# Side-chain recognition between a nanobody and a DUF424 protein

The target is a DUF424 domain-containing protein from the archaeon Parvarchaeum. Its binding site spans several strands, with neighbouring helices and loops, and mixes aromatic, aliphatic and polar side chains.

Target sequence: MAFSMKIHNKGESNEIIAVCDSALLGKTLNDDEKEIEFLVSPDFYGNETLEWDEIKIALIRGSNINIIGNDVVELASKEGIINQNNTIDINGIKHAQVYVI

Starting nanobody sequence: QVQLQESGGGLVQAGGSLRLSCAASGNTNFILIMGWYRQAPGKERELVAGINNGGQTKYADSVKGRFTISRDNAKNTVYLQMNSLKPEDTAVYYCAVEAPDIRNPFSYYDYWGQGTQVTVSS

Modelled complex:
């Protein structure tokens, strides 16, 4: 399993850690029932091939996260980083966001 | 577009209670924060309470212990239970929702209800 990560506004209050399954990079996910068109953009998710161990620490330490993909969502859920309240389904692909208040 | 429908405002005597509700409809899949703001005449709009999609809450100091925010994610509805109301709580209460712009994740859209009057009499 390979992932891509990009950290936006690192060190600032609006820092976002963006992670996706690498296999999704550049793809557009469409869900007609929910009226969702979701581009898994390298501009937002980066353009890297990383192992879970390389991204796990960033997700545990981070505050605001945005993750897309069934592999990254499953692993983050096992670590307690996210739960069902944070997660939506886009035509069979899980997407989760945490935004600390 | 997200549309917000508020209900539950009105006139109540000091020490009384009200429950505000706000239902979100439209493109609700990416809503991150729902909350309540209020504006009294001649004052700036202020945050009363907010709740994120994970259930974390934040309250203004002036309402802590008296007001409780909650949300039903399945209904995209946020509630504000207001107990021990004081005349100082008199204001127009606005429902607000924050959702990210998927195409520009550093931007977000703020959506506002039309407001509901809460009046607390002595």

Residues are numbered sequentially along each chain, not by an antibody scheme. All structures and binding effects were computed, and experiments might show otherwise.

## Glycine 50 to tyrosine and asparagine 52 to isoleucine

The candidate with glycine 50 to tyrosine and asparagine 52 to isoleucine, both in CDR2, lost much of its predicted affinity. In the starting design, Gly50 grazed target Ile101, while Asn52 lay against it and hydrogen-bonded to the backbone of target Tyr99. The candidate could not be placed reliably, and either crowding or the missing bond may have been responsible. The starting design remained the current lead.

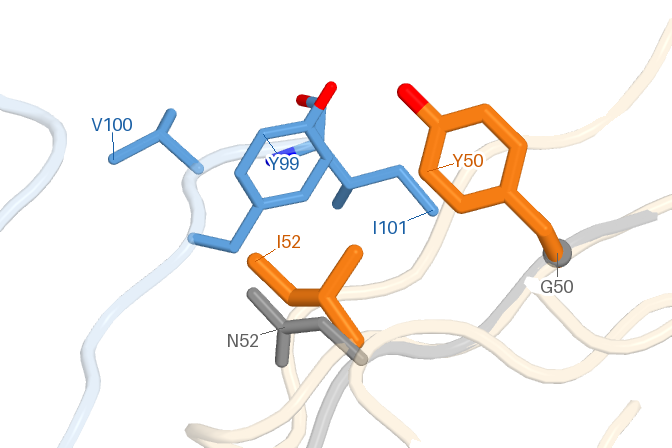
Tyr50 and Ile52 laid onto the earlier pose near target Tyr99, Val100 and Ile101, with old side chains gray, new ones orange and target residues blue. In every panel, a dashed line is a polar contact in that particular model; the text counts only contacts that most of the models share.

## Leucine 32 to threonine and proline 100 to tryptophan

With leucine 32 to threonine in CDR1 and proline 100 to tryptophan in CDR3, modelled engagement was greatly enhanced. Pro100 had only brushed target Gln97, whereas Trp100 met Phe38, Phe44, Asn66, His95 and Gln97, a partly aromatic surface suited to a broad ring. Thr32 kept leucine's contact with target Tyr99 but lost Gln97. This comparison alone could not apportion the gain. Both changes entered the current lead.

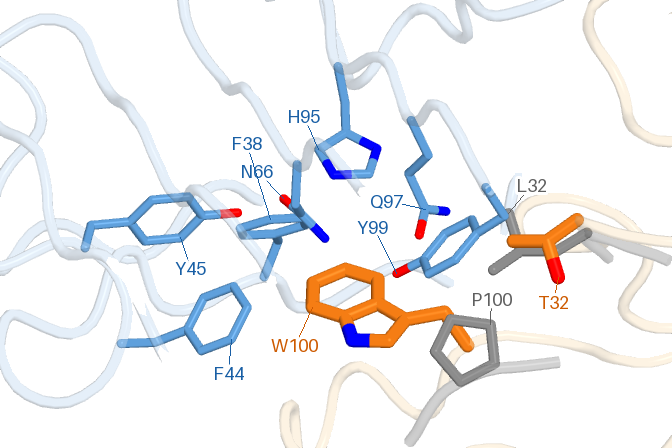
Thr32 and Trp100 with target Phe38, Phe44, Asn66, His95, Gln97 and Tyr99.

## Glutamine 56 to tryptophan

Changing glutamine 56 to tryptophan in CDR2 rendered the binder less sticky in the model. Glutamine had skimmed target Tyr99, Val100 and Ile101, and tryptophan skimmed only Ile101. The large ring apparently found little to cover at this edge, and it was not kept.

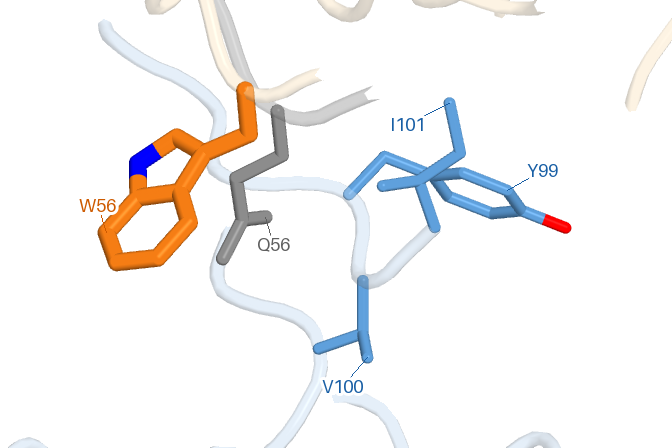
Trp56 with target Tyr99, Val100 and Ile101.

## Proline 105 to isoleucine

On changing proline 105 to isoleucine in CDR3, predicted binding went down. Proline had rested on target Phe44. Isoleucine touched both Phe44 and Asp43, and binder Tyr108 gained target Ile16. The added contacts did not explain the decline, though proline's rigidity may have supported the loop. Proline stayed.

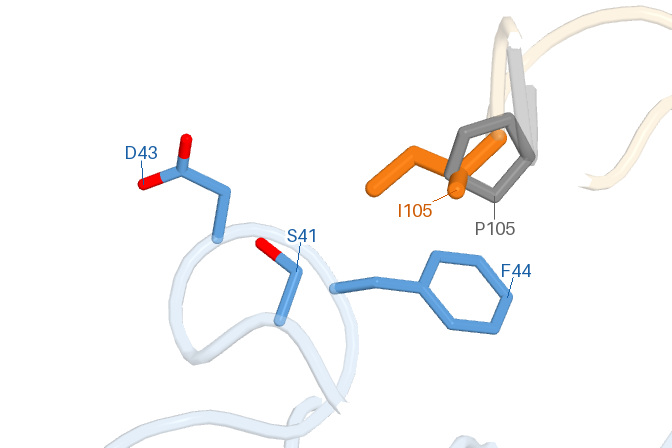
Ile105 with target Ser41, Asp43 and Phe44.

## Phenylalanine 30 to leucine and glycine 50 to proline

Changing phenylalanine 30 to leucine in CDR1 and glycine 50 to proline in CDR2 hurt computed binding. Phe30 had covered a largely hydrophobic patch of target Ile36, Phe38, Ile88, Ile90 and His95, while the smaller leucine only grazed Ile88, His95 and Gln97. Binder Asn29 also lost target Ile36, although Pro50 met Ile101 more closely than glycine had. An underfilled patch was a plausible but unproven cause, and neither change was kept.

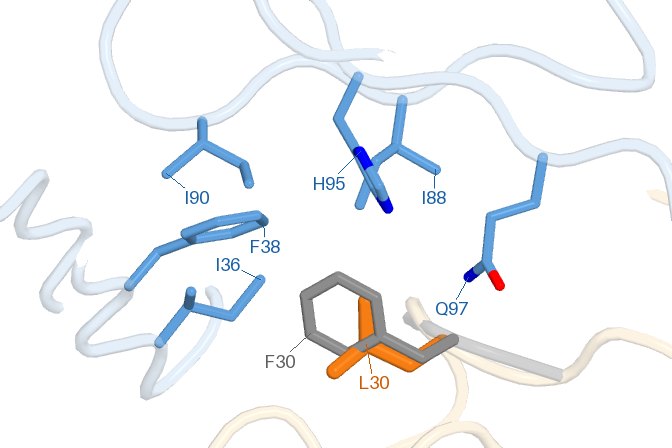
Leu30 with target Ile36, Phe38, Ile88, Ile90, His95 and Gln97.

## Tryptophan 100 to aspartate and proline 105 to arginine

When CDR3 received tryptophan 100 to aspartate and proline 105 to arginine, predicted recognition deteriorated sharply. Both original residues had lain against target Phe44, and tryptophan against Phe38 as well. No dependable pose emerged. Charged groups probably suited this aromatic surface poorly, but their separate effects were unknown. The current lead stood.

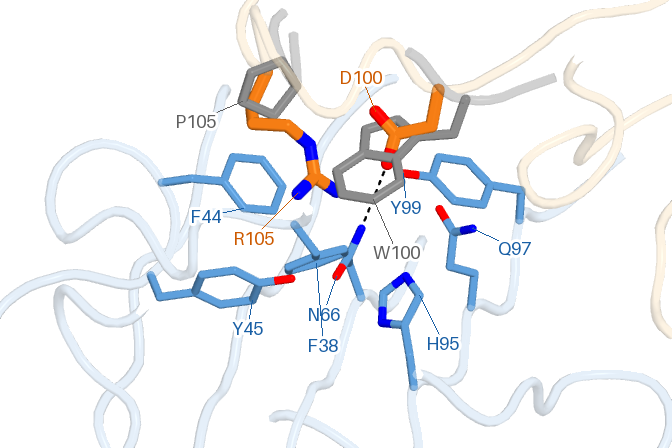
Asp100 and Arg105 with target Phe38, Phe44, Asn66, His95 and Gln97.

## Threonine 32 to asparagine

The threonine 32 to asparagine candidate lost predicted affinity. This CDR1 position still touched target Tyr99 and now hydrogen-bonded to Gln97. The new bond may not have repaid the cost of taking an amide out of water, and threonine was retained.

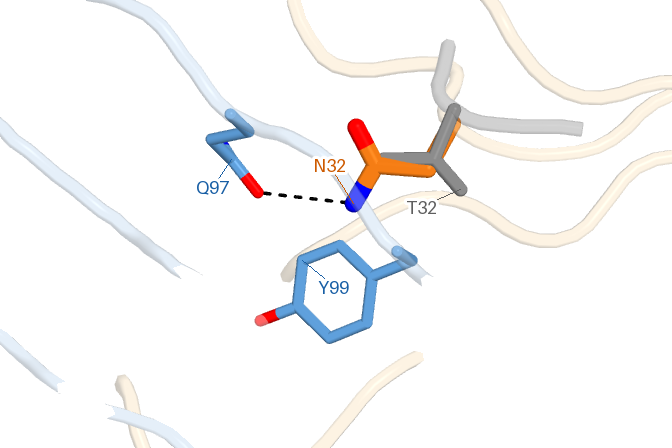
Asn32 with target Gln97 and Tyr99.

## Asparagine 29 to phenylalanine and phenylalanine 106 to glycine

With asparagine 29 to phenylalanine in CDR1 and phenylalanine 106 to glycine in CDR3, modelled engagement was severely impaired. Asn29 had hydrogen-bonded to the backbone of target Lys34 and touched Lys34 and Ile36, while Phe106 had covered target His8 and Phe44. The candidate had no reliable placement. Losing the bond, losing the ring or loosening CDR3 could each have contributed, and both changes were dropped.

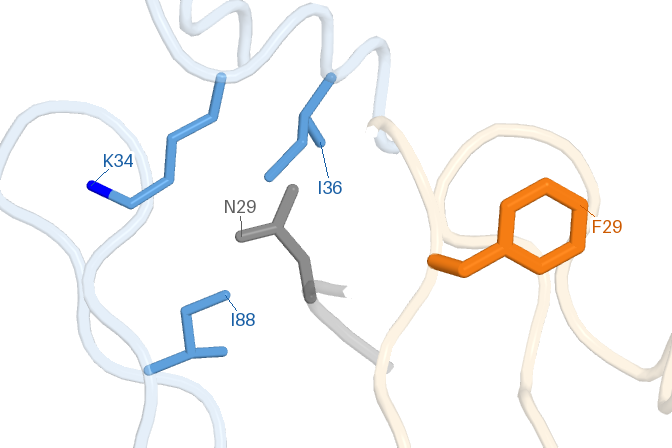
Phe29 laid onto the earlier pose near target Lys34, Ile36 and Ile88.

## Asparagine 52 to leucine

Changing asparagine 52 to leucine in CDR2 made the binder far less sticky in the prediction. As with the earlier candidate bearing isoleucine here, no trustworthy pose was found. Leucine is close to asparagine in size but cannot hydrogen-bond through its side chain, which suggested that the link to the target's Tyr99 backbone was important. Asparagine stayed.

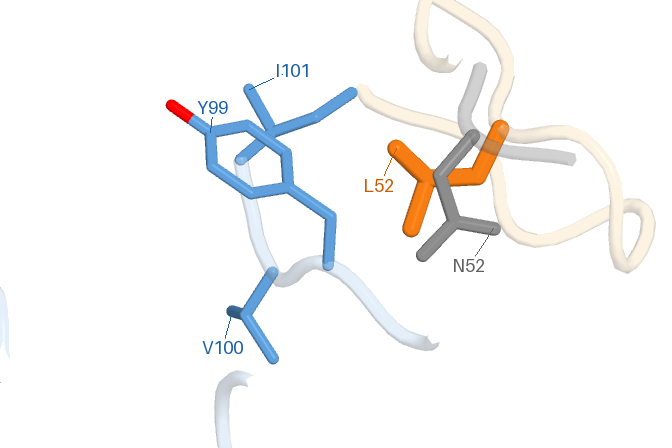
Leu52 with target Tyr99, Val100 and Ile101.

## Phenylalanine 106 to asparagine and tyrosine 108 to isoleucine

After phenylalanine 106 to asparagine and tyrosine 108 to isoleucine, both in CDR3, computed binding stayed about level. Asn106 traded the ring's contacts with target His8 and Phe44 for a hydrogen bond to His8. Ile108 still touched target Tyr99 but lacked tyrosine's hydrogen bond to it, and binder Asn29 lost side-by-side contact with target Lys34. Neither ring seemed essential, though opposing effects could have cancelled. The current lead was unchanged.

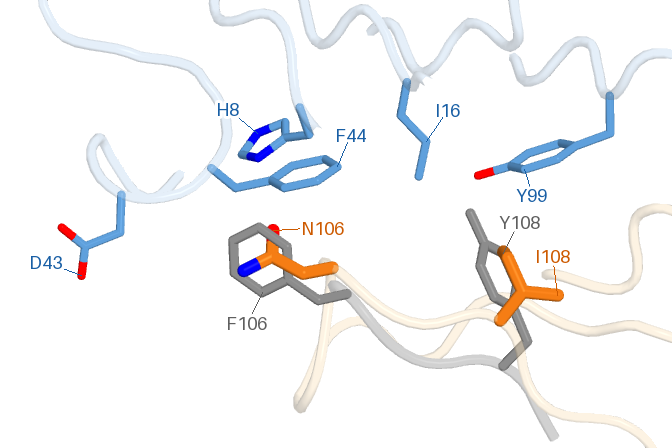
Asn106 and Ile108 with target His8, Ile16, Asp43, Phe44 and Tyr99.

## Isoleucine 33 to threonine

Changing isoleucine 33 to threonine in CDR1 made little difference to predicted binding. Both branched side chains rested on target Tyr99, and binder Glu98 gained a hydrogen bond to that residue. The position appeared to tolerate a smaller, more polar group, but the change was not adopted.

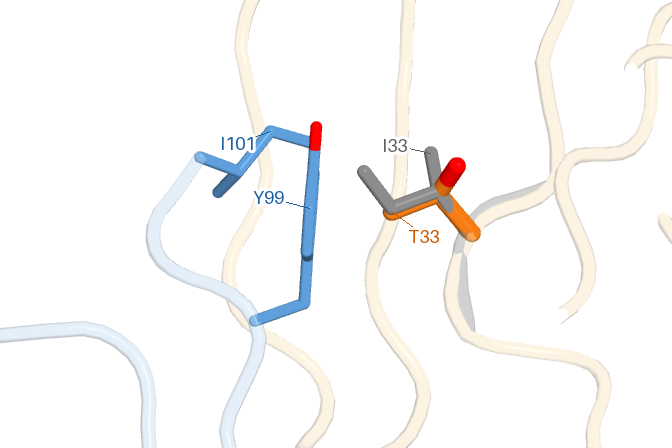
Thr33 with target Tyr99 and Ile101.

## Glutamate 98 to lysine

When glutamate 98 to lysine was introduced in CDR3, modelled recognition improved. In the current lead, glutamate had made no persistent contact, whereas lysine lay against target Tyr99. Its long hydrocarbon stem and positive charge can both complement an aromatic ring, which may explain the gain. Lys98 was carried forward.

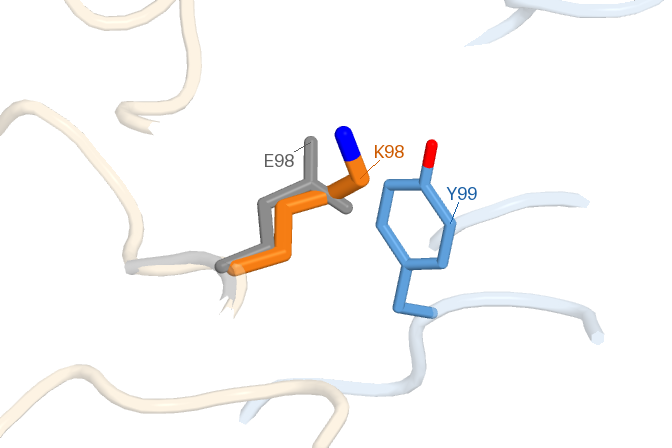
Lys98 with target Tyr99.

## Threonine 32 to leucine

The threonine 32 to leucine candidate, restoring the original CDR1 residue, gained predicted affinity and became the current lead. Leucine reached target Gln97 as well as Tyr99. Binder Asn53 gained a hydrogen bond to the Gln97 backbone, and Phe106 and Tyr108 reached target Asp43 and Asn64, respectively. Binder Asn29 and Phe30 gave up packing against target Lys34 and Ile88. Leucine's apparently better fit implied that Trp100 had driven the earlier paired gain.

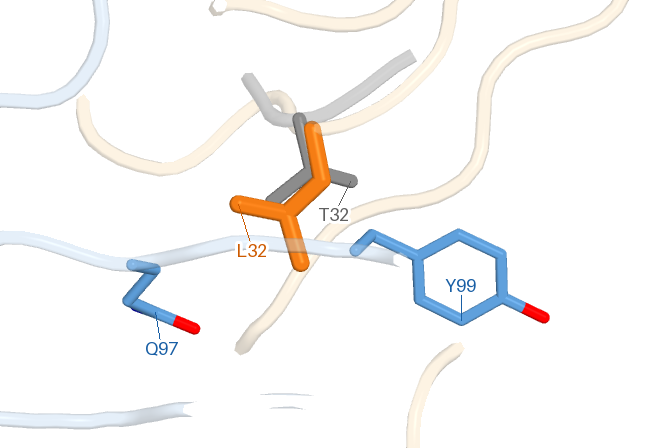
Leu32 with target Gln97 and Tyr99.

## Leucine 32 to proline

With leucine 32 to proline, computed engagement was strongly impaired. Proline kept target Tyr99 but lost Gln97. Binder Phe30 shifted from target Ile36 toward Asn86 and Gln97, Trp100 exchanged Phe44 for His95, and Ile102 lost Phe38. Proline's constrained backbone may have distorted CDR1 and unsettled its neighbours. Leucine stayed.

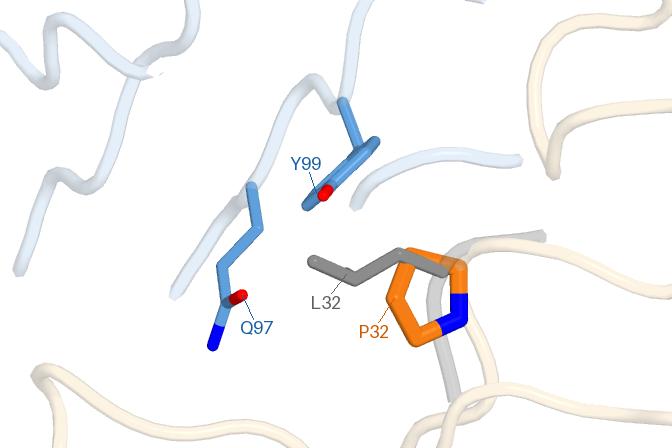
Pro32 with target Gln97 and Tyr99.

## Leucine 32 to phenylalanine

Changing leucine 32 to phenylalanine left the binder much less sticky in the model. The ring touched target Tyr99 but not Gln97. Binder Lys98, Phe106 and Tyr108 lost target Tyr99, Asp43 and Ile16, respectively, although Asn29 and Phe30 regained Lys34 and Ile88. Shape seemed to matter beyond hydrophobicity, and leucine was again retained.

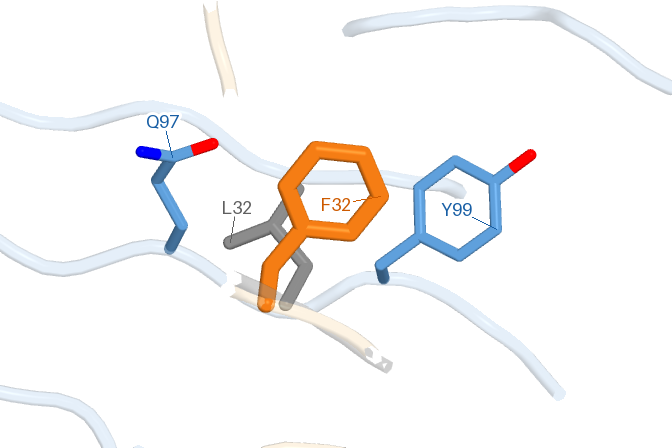
Phe32 with target Gln97 and Tyr99.

## Phenylalanine 30 to tryptophan

On changing phenylalanine 30 to tryptophan in CDR1, predicted binding held roughly steady. Tryptophan kept target Ile36, Phe38 and His95, added Ile88 and hydrogen-bonded to His95. Binder Trp100 meanwhile exchanged target Phe44 for His95, perhaps offsetting these additions. Phenylalanine remained.

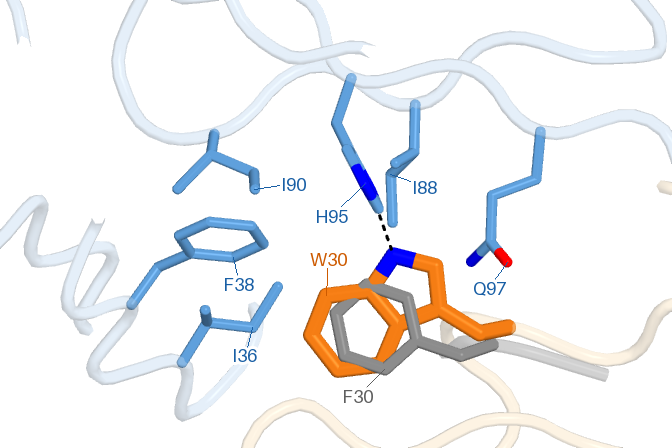
Trp30 with target Ile36, Phe38, Ile88, Ile90, His95 and Gln97.

## The resulting design

The best design differed from the start only by glutamate 98 to lysine and proline 100 to tryptophan. It was predicted to bind far better, with a confidently modelled interface.

Final sequence: QVQLQESGGGLVQAGGSLRLSCAASGNTNFILIMGWYRQAPGKERELVAGINNGGQTKYADSVKGRFTISRDNAKNTVYLQMNSLKPEDTAVYYCAVKAWDIRNPFSYYDYWGQGTQVTVSS

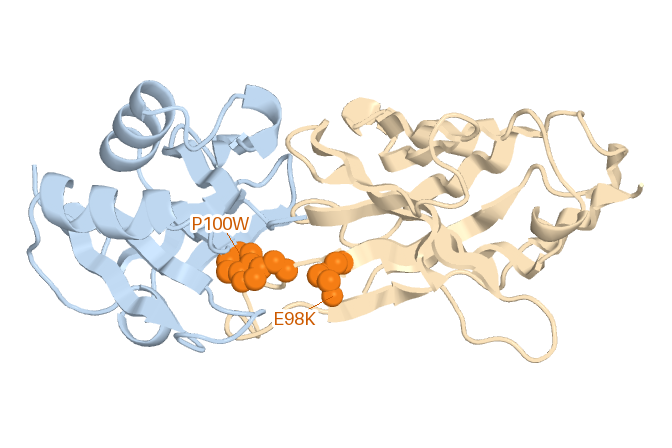
The final complex, with target pale blue, binder pale orange and side chains differing from the start as orange spheres.

## What the target asks of a binder

The predictions favored large aromatic side chains over the surface around target Phe38: tryptophan at binder position 100, reaching Phe44, and phenylalanine or tryptophan at 30, reaching Ile36 and His95. Around target Tyr99 they favored lysine at binder 98, leucine at 32 to span Gln97, and asparagine at 52 to bond with the backbone. Proline was preferred at binder 105, against target Phe44. Binder Asn29 and Asn53 also hydrogen-bonded to the target backbone, though neither was changed alone. Positions 33, 106 and 108 appeared more forgiving.

The predictions disfavored aliphatic replacements for binder Asn52, tryptophan at 56, isoleucine at 105, charged residues at 100 and 105 together, and every alternative tried to Leu32. An extra contact or hydrogen bond did not by itself ensure stronger predicted binding.